# Reading mutations in a nanobody against a LuxR-type domain

The target is an HTH luxR-type domain-containing protein from Alcaligenaceae, possibly just one domain of it.

Target sequence: MTGTAHDTATTQGPHLTPREVECLRWAAIGKTSAEIGAILGLTERTANFHIKNACTKLDVCNRQAAITHALRAGYLDTLDRVAA

Starting nanobody (VHH): EVQLVESGGGLVQAGDSLRLSCTASGRISSSYAIAWFRQAPGKEREFVSVIAASTRTSDYADSVRGRFSISADSAKNTVYLQMNSLKPEDTAVYYCAVGSLDSDGDPYDAEGYKHWGQGTQVTVSS

Predicted starting complex, target first:
């Protein structure tokens, strides 16, 4: 789903599953896939699978690009308000 | 409701190749994962490979990585498992399964899958 213009992609984009969003949120805060797994009750491998699937949906080549795109497109809230 | 039919199993020699097919009779949602599991006699069902229906994101058990390849043909509603360099320890009943990536089910765990085929036997003789 790539019909949005590059500079206006912050309001729409492809569907990301709840697990994909959760994994990207924690990755954006700096958690590793192992830590994401521990937080979410997943294995590291399962966290990696969700992040890889999200990268493909967002048409980007790595995790850092997926985080940046997802923040700009409005998929993620910052986690600083939920972190203690 | 999704019904899954596996085919392509058989008796082969070590080192041979075999391609399994899993054809779905119902609609496979873009949010589904399709996986292969296998079960040898007296052993637990184990993960073999998975593919996400929409993205083709895939992964493999370490014991088959580099030898097996999963692919999908959405026009035919079919997932394939290409099995190369077969070993006697690959002998098992192979099951195709479908589950949703929108749920909290784990794509590497058999319990995350709700629809299963009846299985196809693969026997690798030495």
């Amino acid at each position: 789903m790539t019909g949005t213009a590059h500079d206006t992609a912050t309001t729409q984009g492809p569907h990301l599953t709840p697990r994909e969003v959760e994994c990207l949120r924690w990755a954006a805060i700096g958690k590793t896939s192992a830590e994401i797994g521990a937080i979410l009750g997943l294995t590291e491998r399962t966290a990696n699978f969700h992040i890889k699937n999200a990268c493909t949906k967002l048409d980007v080549c790595n995790r850092q690009a997926a985080i940046t795109h997802a923040l700009r497109a409005g998929y993620l809230d910052t986690l600083d308000r939920v972190a203690a | 409701e999704v019904q899954l039919v596996e085919s392509g199993g058989g008796l082969v020699q070590a080192g041979d190749s075999l391609r399994l097919s899993c054809t779905a009779s119902g609609r496979i949602s873009s949010s589904y994962a399709i996986a292969w599991f296998r079960q040898a006699p007296g052993k637990e069902r184990e993960f073999v490979s998975v593919i996400a229906a929409s993205t083709r994101t895939s992964d493999y058990a370490d014991s088959v990585r580099g030898r097996f390849s999963i692919s999908a043909d959405s026009a035919k509603n079919t997932v394939y498992l290409q099995m190369n360099s077969l070993k006697p320890e690959d002998t098992a009943v192979y099951y195709c399964a479908v589950g949703s990536l929108d749920s909290d089910g784990d794509p590497y765990d058999a319990e995350g899958y709700k629809h299963w085929g009846q299985g196809t036997q693969v026997t690798v003789s030495s």

All structures and binding effects here are predicted by computer rather than measured. Residues are numbered sequentially along each chain, not by an antibody scheme.

The starting binder meets the target mainly through its CDR2 and CDR3 loops. In CDR2, T55 and T57 hydrogen-bond to target N53, and D59 forms a salt bridge with target R45. Framework Y60 and R65 also lie by that arginine. Binder V50, T57, L101, P107 and Y108 gather around target F49, while D102 and D106 in CDR3 hydrogen-bond to target H15 and T46, respectively.

Each candidate carries one mutation and is compared with the parent sequence, the best design up to that point.

## Y to N at position 108

Problem: Is Y to N at position 108 predicted to weaken or strengthen the binder's grip?

Solution: Weaken it. The CDR3 tyrosine lies against target R45, T46 and F49. Asparagine still touches R45 and hydrogen-bonds to T46, but leaves F49. A small amide probably cannot replace the ring's broad surface.

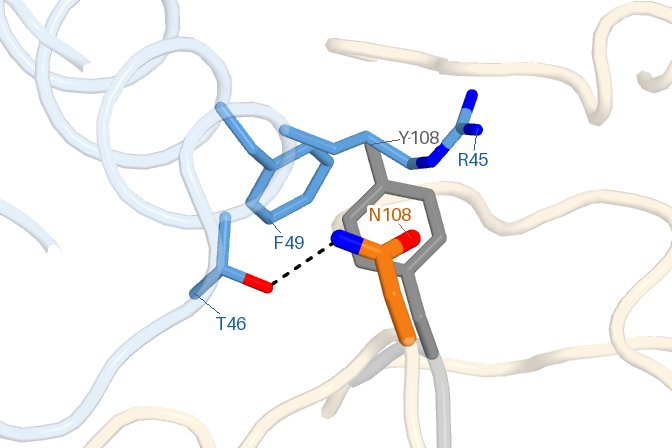
Y to N at position 108 beside target R45, T46 and F49, with the old side chain gray, the new one orange and target residues blue. In every panel, a dashed line is a polar contact in that particular model; some don't hold up in repeat predictions, and the text doesn't count them.

## D to I at position 59

Problem: True or false: with D to I at position 59, predicted binding falls below that of the parent sequence.

Solution: True, by a wide margin. The CDR2 aspartate pairs with target R45, whereas the isoleucine candidate cannot be placed on the target reliably. Losing the arginine's charge partner is a likely cause.

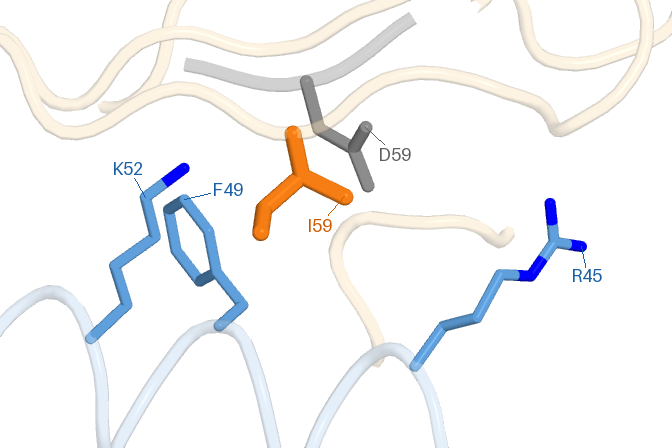
D to I at position 59, with target R45, F49 and K52.

## T to H at position 55

Problem: Good or bad for predicted binding: T to H at position 55?

Solution: Bad. Threonine hydrogen-bonds to target N53 and nestles against N53, T56 and K57. Histidine, perhaps too bulky, holds no lasting contact. Binder R56 picks up packing on target T56 and a salt bridge to the target's D59, evidently without making up the loss.

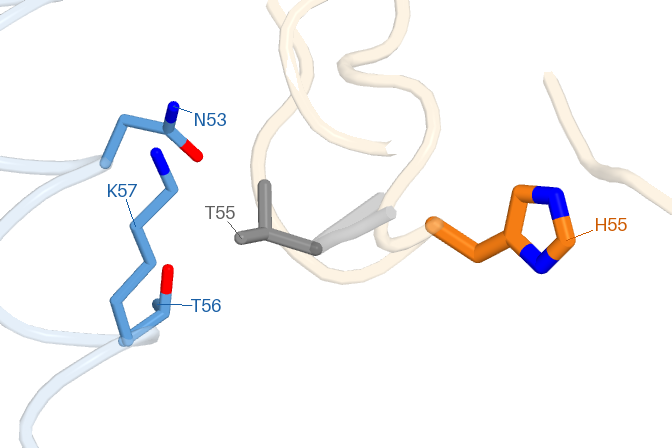
T to H at position 55, with target N53, T56 and K57.

## D to H at position 102

Problem: Say what D to H at position 102 does to the modelled interaction.

Solution: Nothing notable. This CDR3 residue trades a hydrogen bond to target H15 for packing against target P18, and the two may be worth about the same. The parent sequence stays.

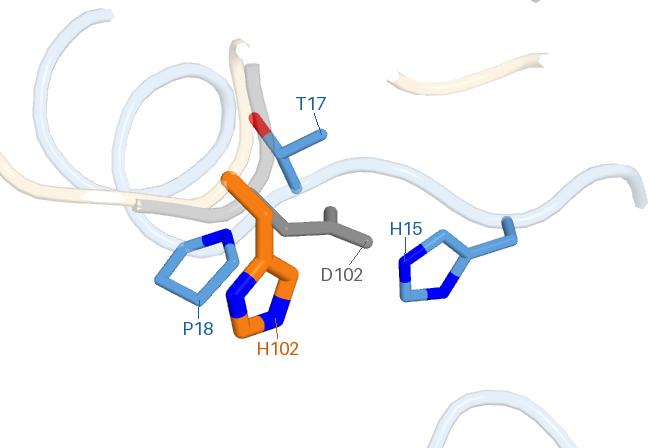
D to H at position 102, with target H15, T17 and P18.

## S to G at position 58

Problem: Should S to G at position 58 be expected to weaken or strengthen the grip?

Solution: Weaken it. Serine makes a backbone hydrogen bond with target K52, which glycine only grazes. Glycine's flexibility may let this stretch of CDR2 slip out of position.

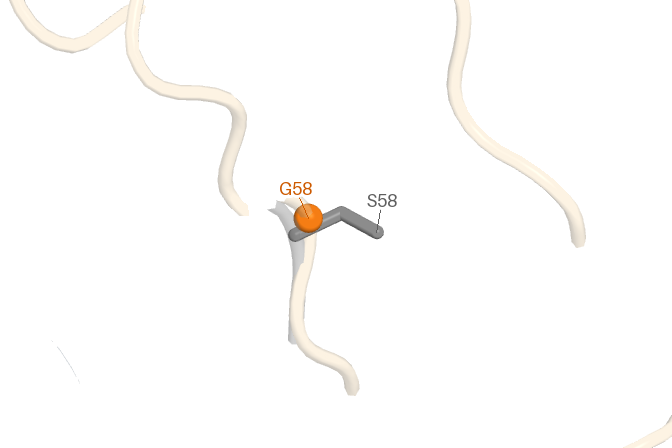
S to G at position 58, with no target residue near enough to draw.

## D to E at position 59

Problem: True or false: with D to E at position 59, the candidate is predicted to bind less well than the parent sequence.

Solution: True. The longer glutamate leaves target R45, pairing with target K52 and touching F49 instead. Binder Y60 loses its backbone hydrogen bond to R45, and binder R65 no longer sits near that like charge. Reach seems to matter as well as charge.

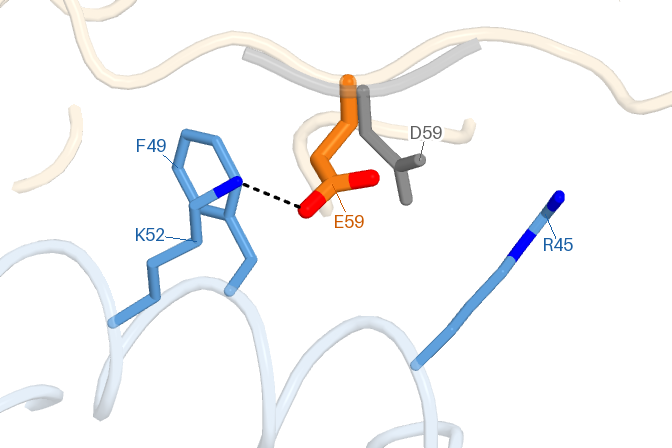
D to E at position 59, with target R45, F49 and K52.

## Y to D at position 108

Problem: Is Y to D at position 108 good or bad for computed binding?

Solution: Bad. Aspartate adds a salt bridge to target R45 but gives up tyrosine's packing on T46 and F49. As with asparagine, a new polar contact apparently cannot repay the loss of the ring.

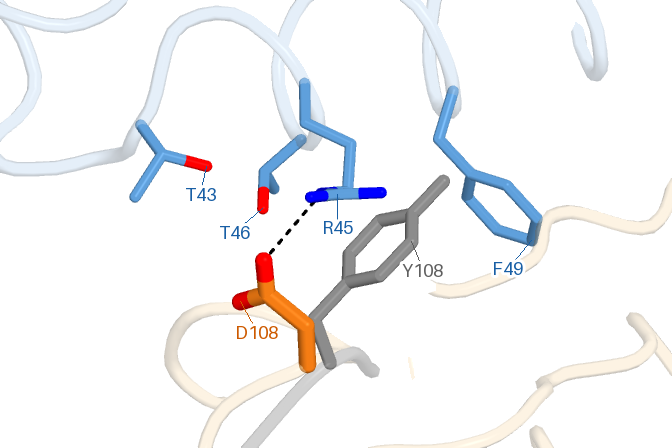
Y to D at position 108, with target T43, R45, T46 and F49.

## L to F at position 101

Problem: What does L to F at position 101 do to the predicted interaction?

Solution: Very little, so it is not kept. The CDR3 leucine rests on target F49, while phenylalanine merely brushes target R19 and H50. Binder D102 gains packing on target T17 and a hydrogen bond between its backbone and that of R19, which may compensate.

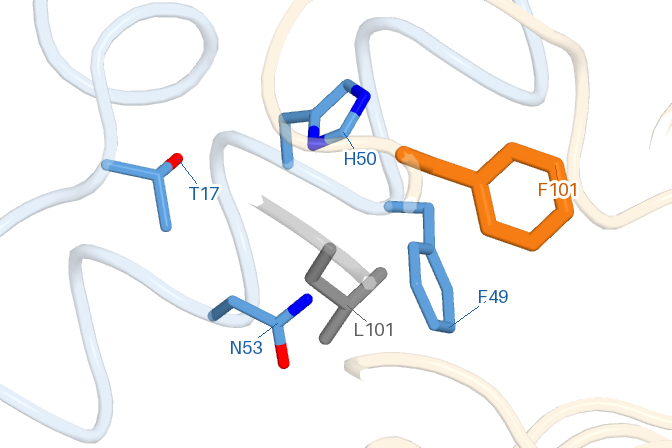
L to F at position 101, with target T17, F49, H50 and N53.

## T to V at position 57

Problem: Does T to V at position 57 weaken or strengthen the modelled grip?

Solution: It strengthens it, and this candidate becomes the parent sequence. Valine swaps threonine's hydroxyl for a methyl, losing the hydrogen bond to target N53. It keeps the packing on F49, K52 and N53 and adds T56, while binder D102 now touches target P18. A nonpolar group plausibly suits the neighboring ring and the lysine's hydrocarbon stem.

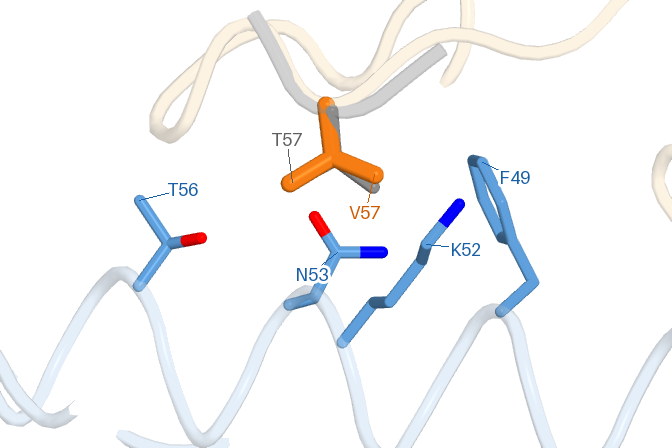
T to V at position 57, with target F49, K52, N53 and T56.

## T to K at position 55

Problem: True or false: T to K at position 55 leaves predicted binding poorer than in the parent sequence.

Solution: True, far poorer. Threonine's hydrogen bond to target N53 and its packing disappear, and lysine finds no stable partner. Like histidine it may be too large, and its positive charge may be unwelcome near target K57.

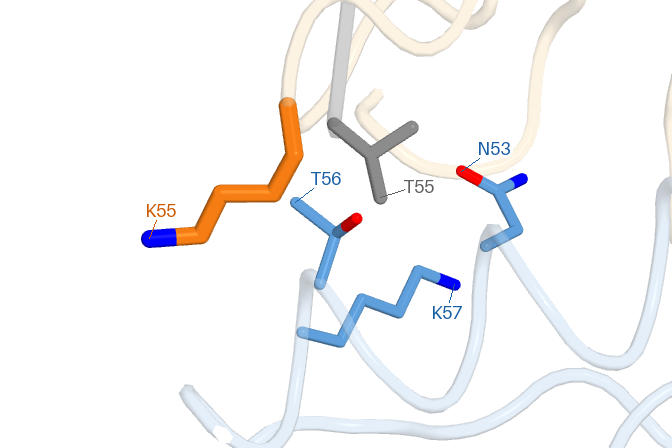
T to K at position 55, with target N53, T56 and K57.

## A to N at position 52

Problem: Good or bad for expected binding: A to N at position 52?

Solution: Good, and the mutation joins V57 in the parent sequence. The CDR2 alanine scarcely reaches target F49 and N53. Asparagine packs against N53 and hydrogen-bonds to it, a natural pairing of amides that probably explains the gain. Binder D102 loses its contact with target P18.

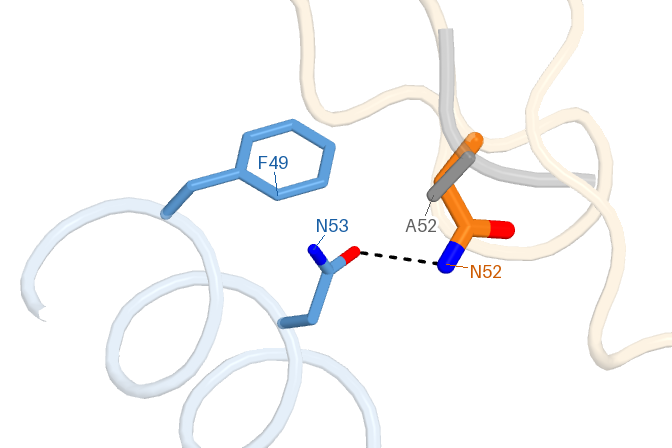
A to N at position 52, with target F49 and N53.

## N to Y at position 52

Problem: Say how N to Y at position 52 affects the computed interaction.

Solution: It loosens it. Tyrosine spreads over target F49, N53 and K57 and hydrogen-bonds to K57, but drops the bond to N53. That particular bond, or a compact fit, seems to count for more than wider contact.

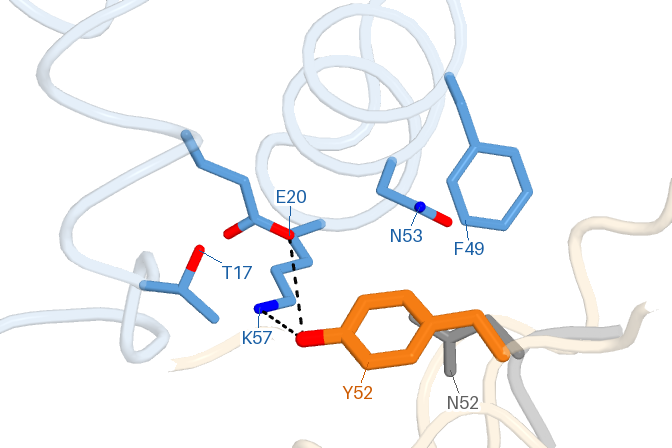
N to Y at position 52, with target T17, E20, F49, N53 and K57.

## D to T at position 106

Problem: Would D to T at position 106 weaken or strengthen the predicted grip?

Solution: Neither, and the parent sequence stands. The CDR3 aspartate touches and hydrogen-bonds to target T46, while threonine has no consistent contact. The contacts do not explain why this costs so little.

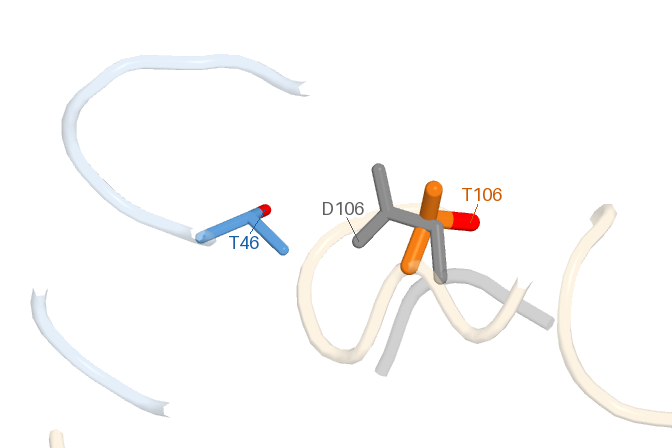
D to T at position 106, with target T46.

## D to Q at position 59

Problem: True or false: with D to Q at position 59, modelled binding no longer matches up to the parent sequence.

Solution: True, it is much weaker. Neutral glutamine touches target F49 but makes no salt bridge. Binder Y60 and R65 lose their contacts with target R45, and Y108 comes off F49. Both uncharged replacements cause large drops, suggesting that this site needs a negative charge.

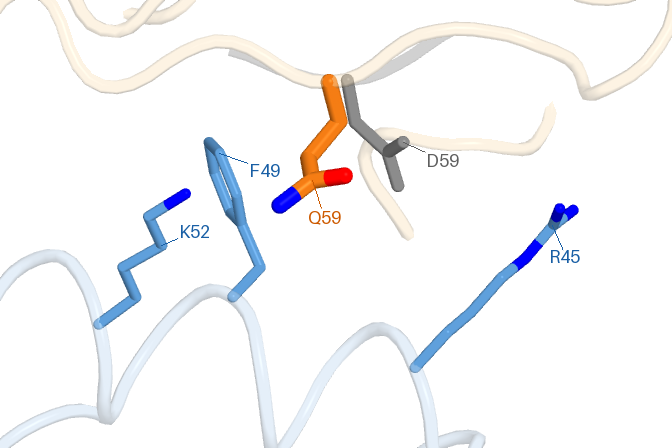
D to Q at position 59, with target R45, F49 and K52.

## T to V at position 55

Problem: For predicted binding, is T to V at position 55 good or bad?

Solution: Very bad. Valine preserves the packing on target T56 and K57, and binder V57 regains contact with T56, but the hydrogen bond to target N53 is gone. Since the shape hardly changes, the hydroxyl appears crucial here, unlike at position 57.

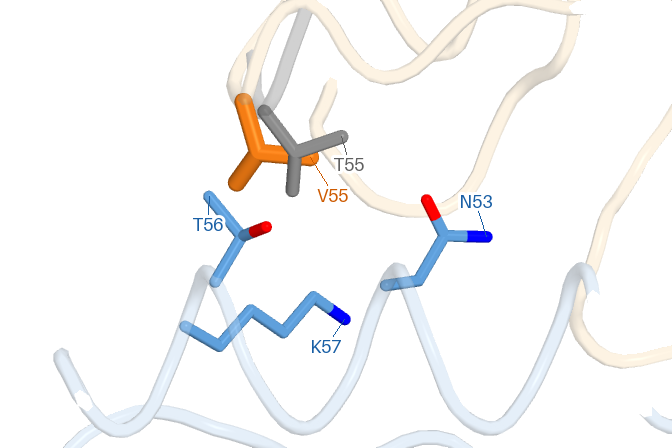
T to V at position 55, with target N53, T56 and K57.

## D to E at position 102

Problem: Say what D to E at position 102 is expected to do to the interaction.

Solution: It tightens it, giving a new parent sequence. Glutamate keeps the hydrogen bond to target H15 and adds packing on H15 and T17. Its extra methylene likely lets it lie along this target loop without surrendering the bond, as histidine does.

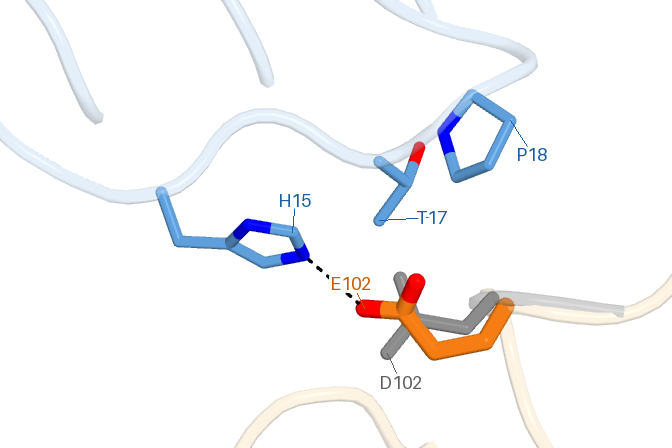
D to E at position 102, with target H15, T17 and P18.

## D to T at position 104

Problem: Is the computed grip weaker or stronger with D to T at position 104?

Solution: Neither, so the mutation is not carried forward. This CDR3 residue exchanges a salt bridge with target R19 for packing and a backbone hydrogen bond with the same arginine, apparently an even trade.

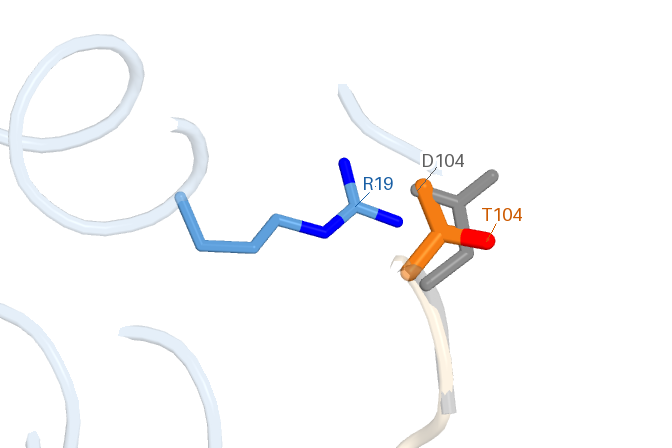
D to T at position 104, with target R19.

## What this target wants from a binder

The best design combines T to V at position 57, A to N at position 52 and D to E at position 102. It is predicted to bind far better than the start, with a confidently modelled interface.

Final sequence: EVQLVESGGGLVQAGDSLRLSCTASGRISSSYAIAWFRQAPGKEREFVSVINASTRVSDYADSVRGRFSISADSAKNTVYLQMNSLKPEDTAVYYCAVGSLESDGDPYDAEGYKHWGQGTQVTVSS

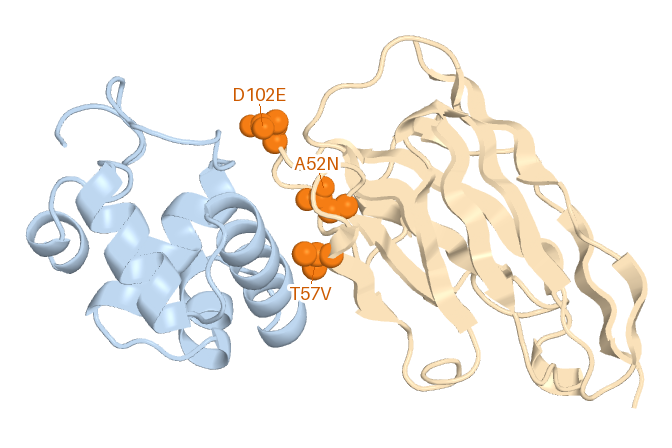
The whole final complex, with the target pale blue, the binder pale orange and side chains that differ from the start as orange spheres.

The predictions favor a short acid at binder position 59, facing target R45, and small hydrogen-bonding side chains around target N53: threonine at 55 and asparagine at 52. Against target F49 they favor nonpolar surface, with valine at 57 and the tyrosine ring at 108. At 102 they prefer glutamate, which both bonds to and packs on target H15. Positions 101, 104 and 106 each tolerate the one replacement tried.

They disfavor removing the charge or lengthening the chain at 59, adding bulk or losing the hydroxyl at 55, tyrosine at 52, glycine at 58 and small polar residues at 108.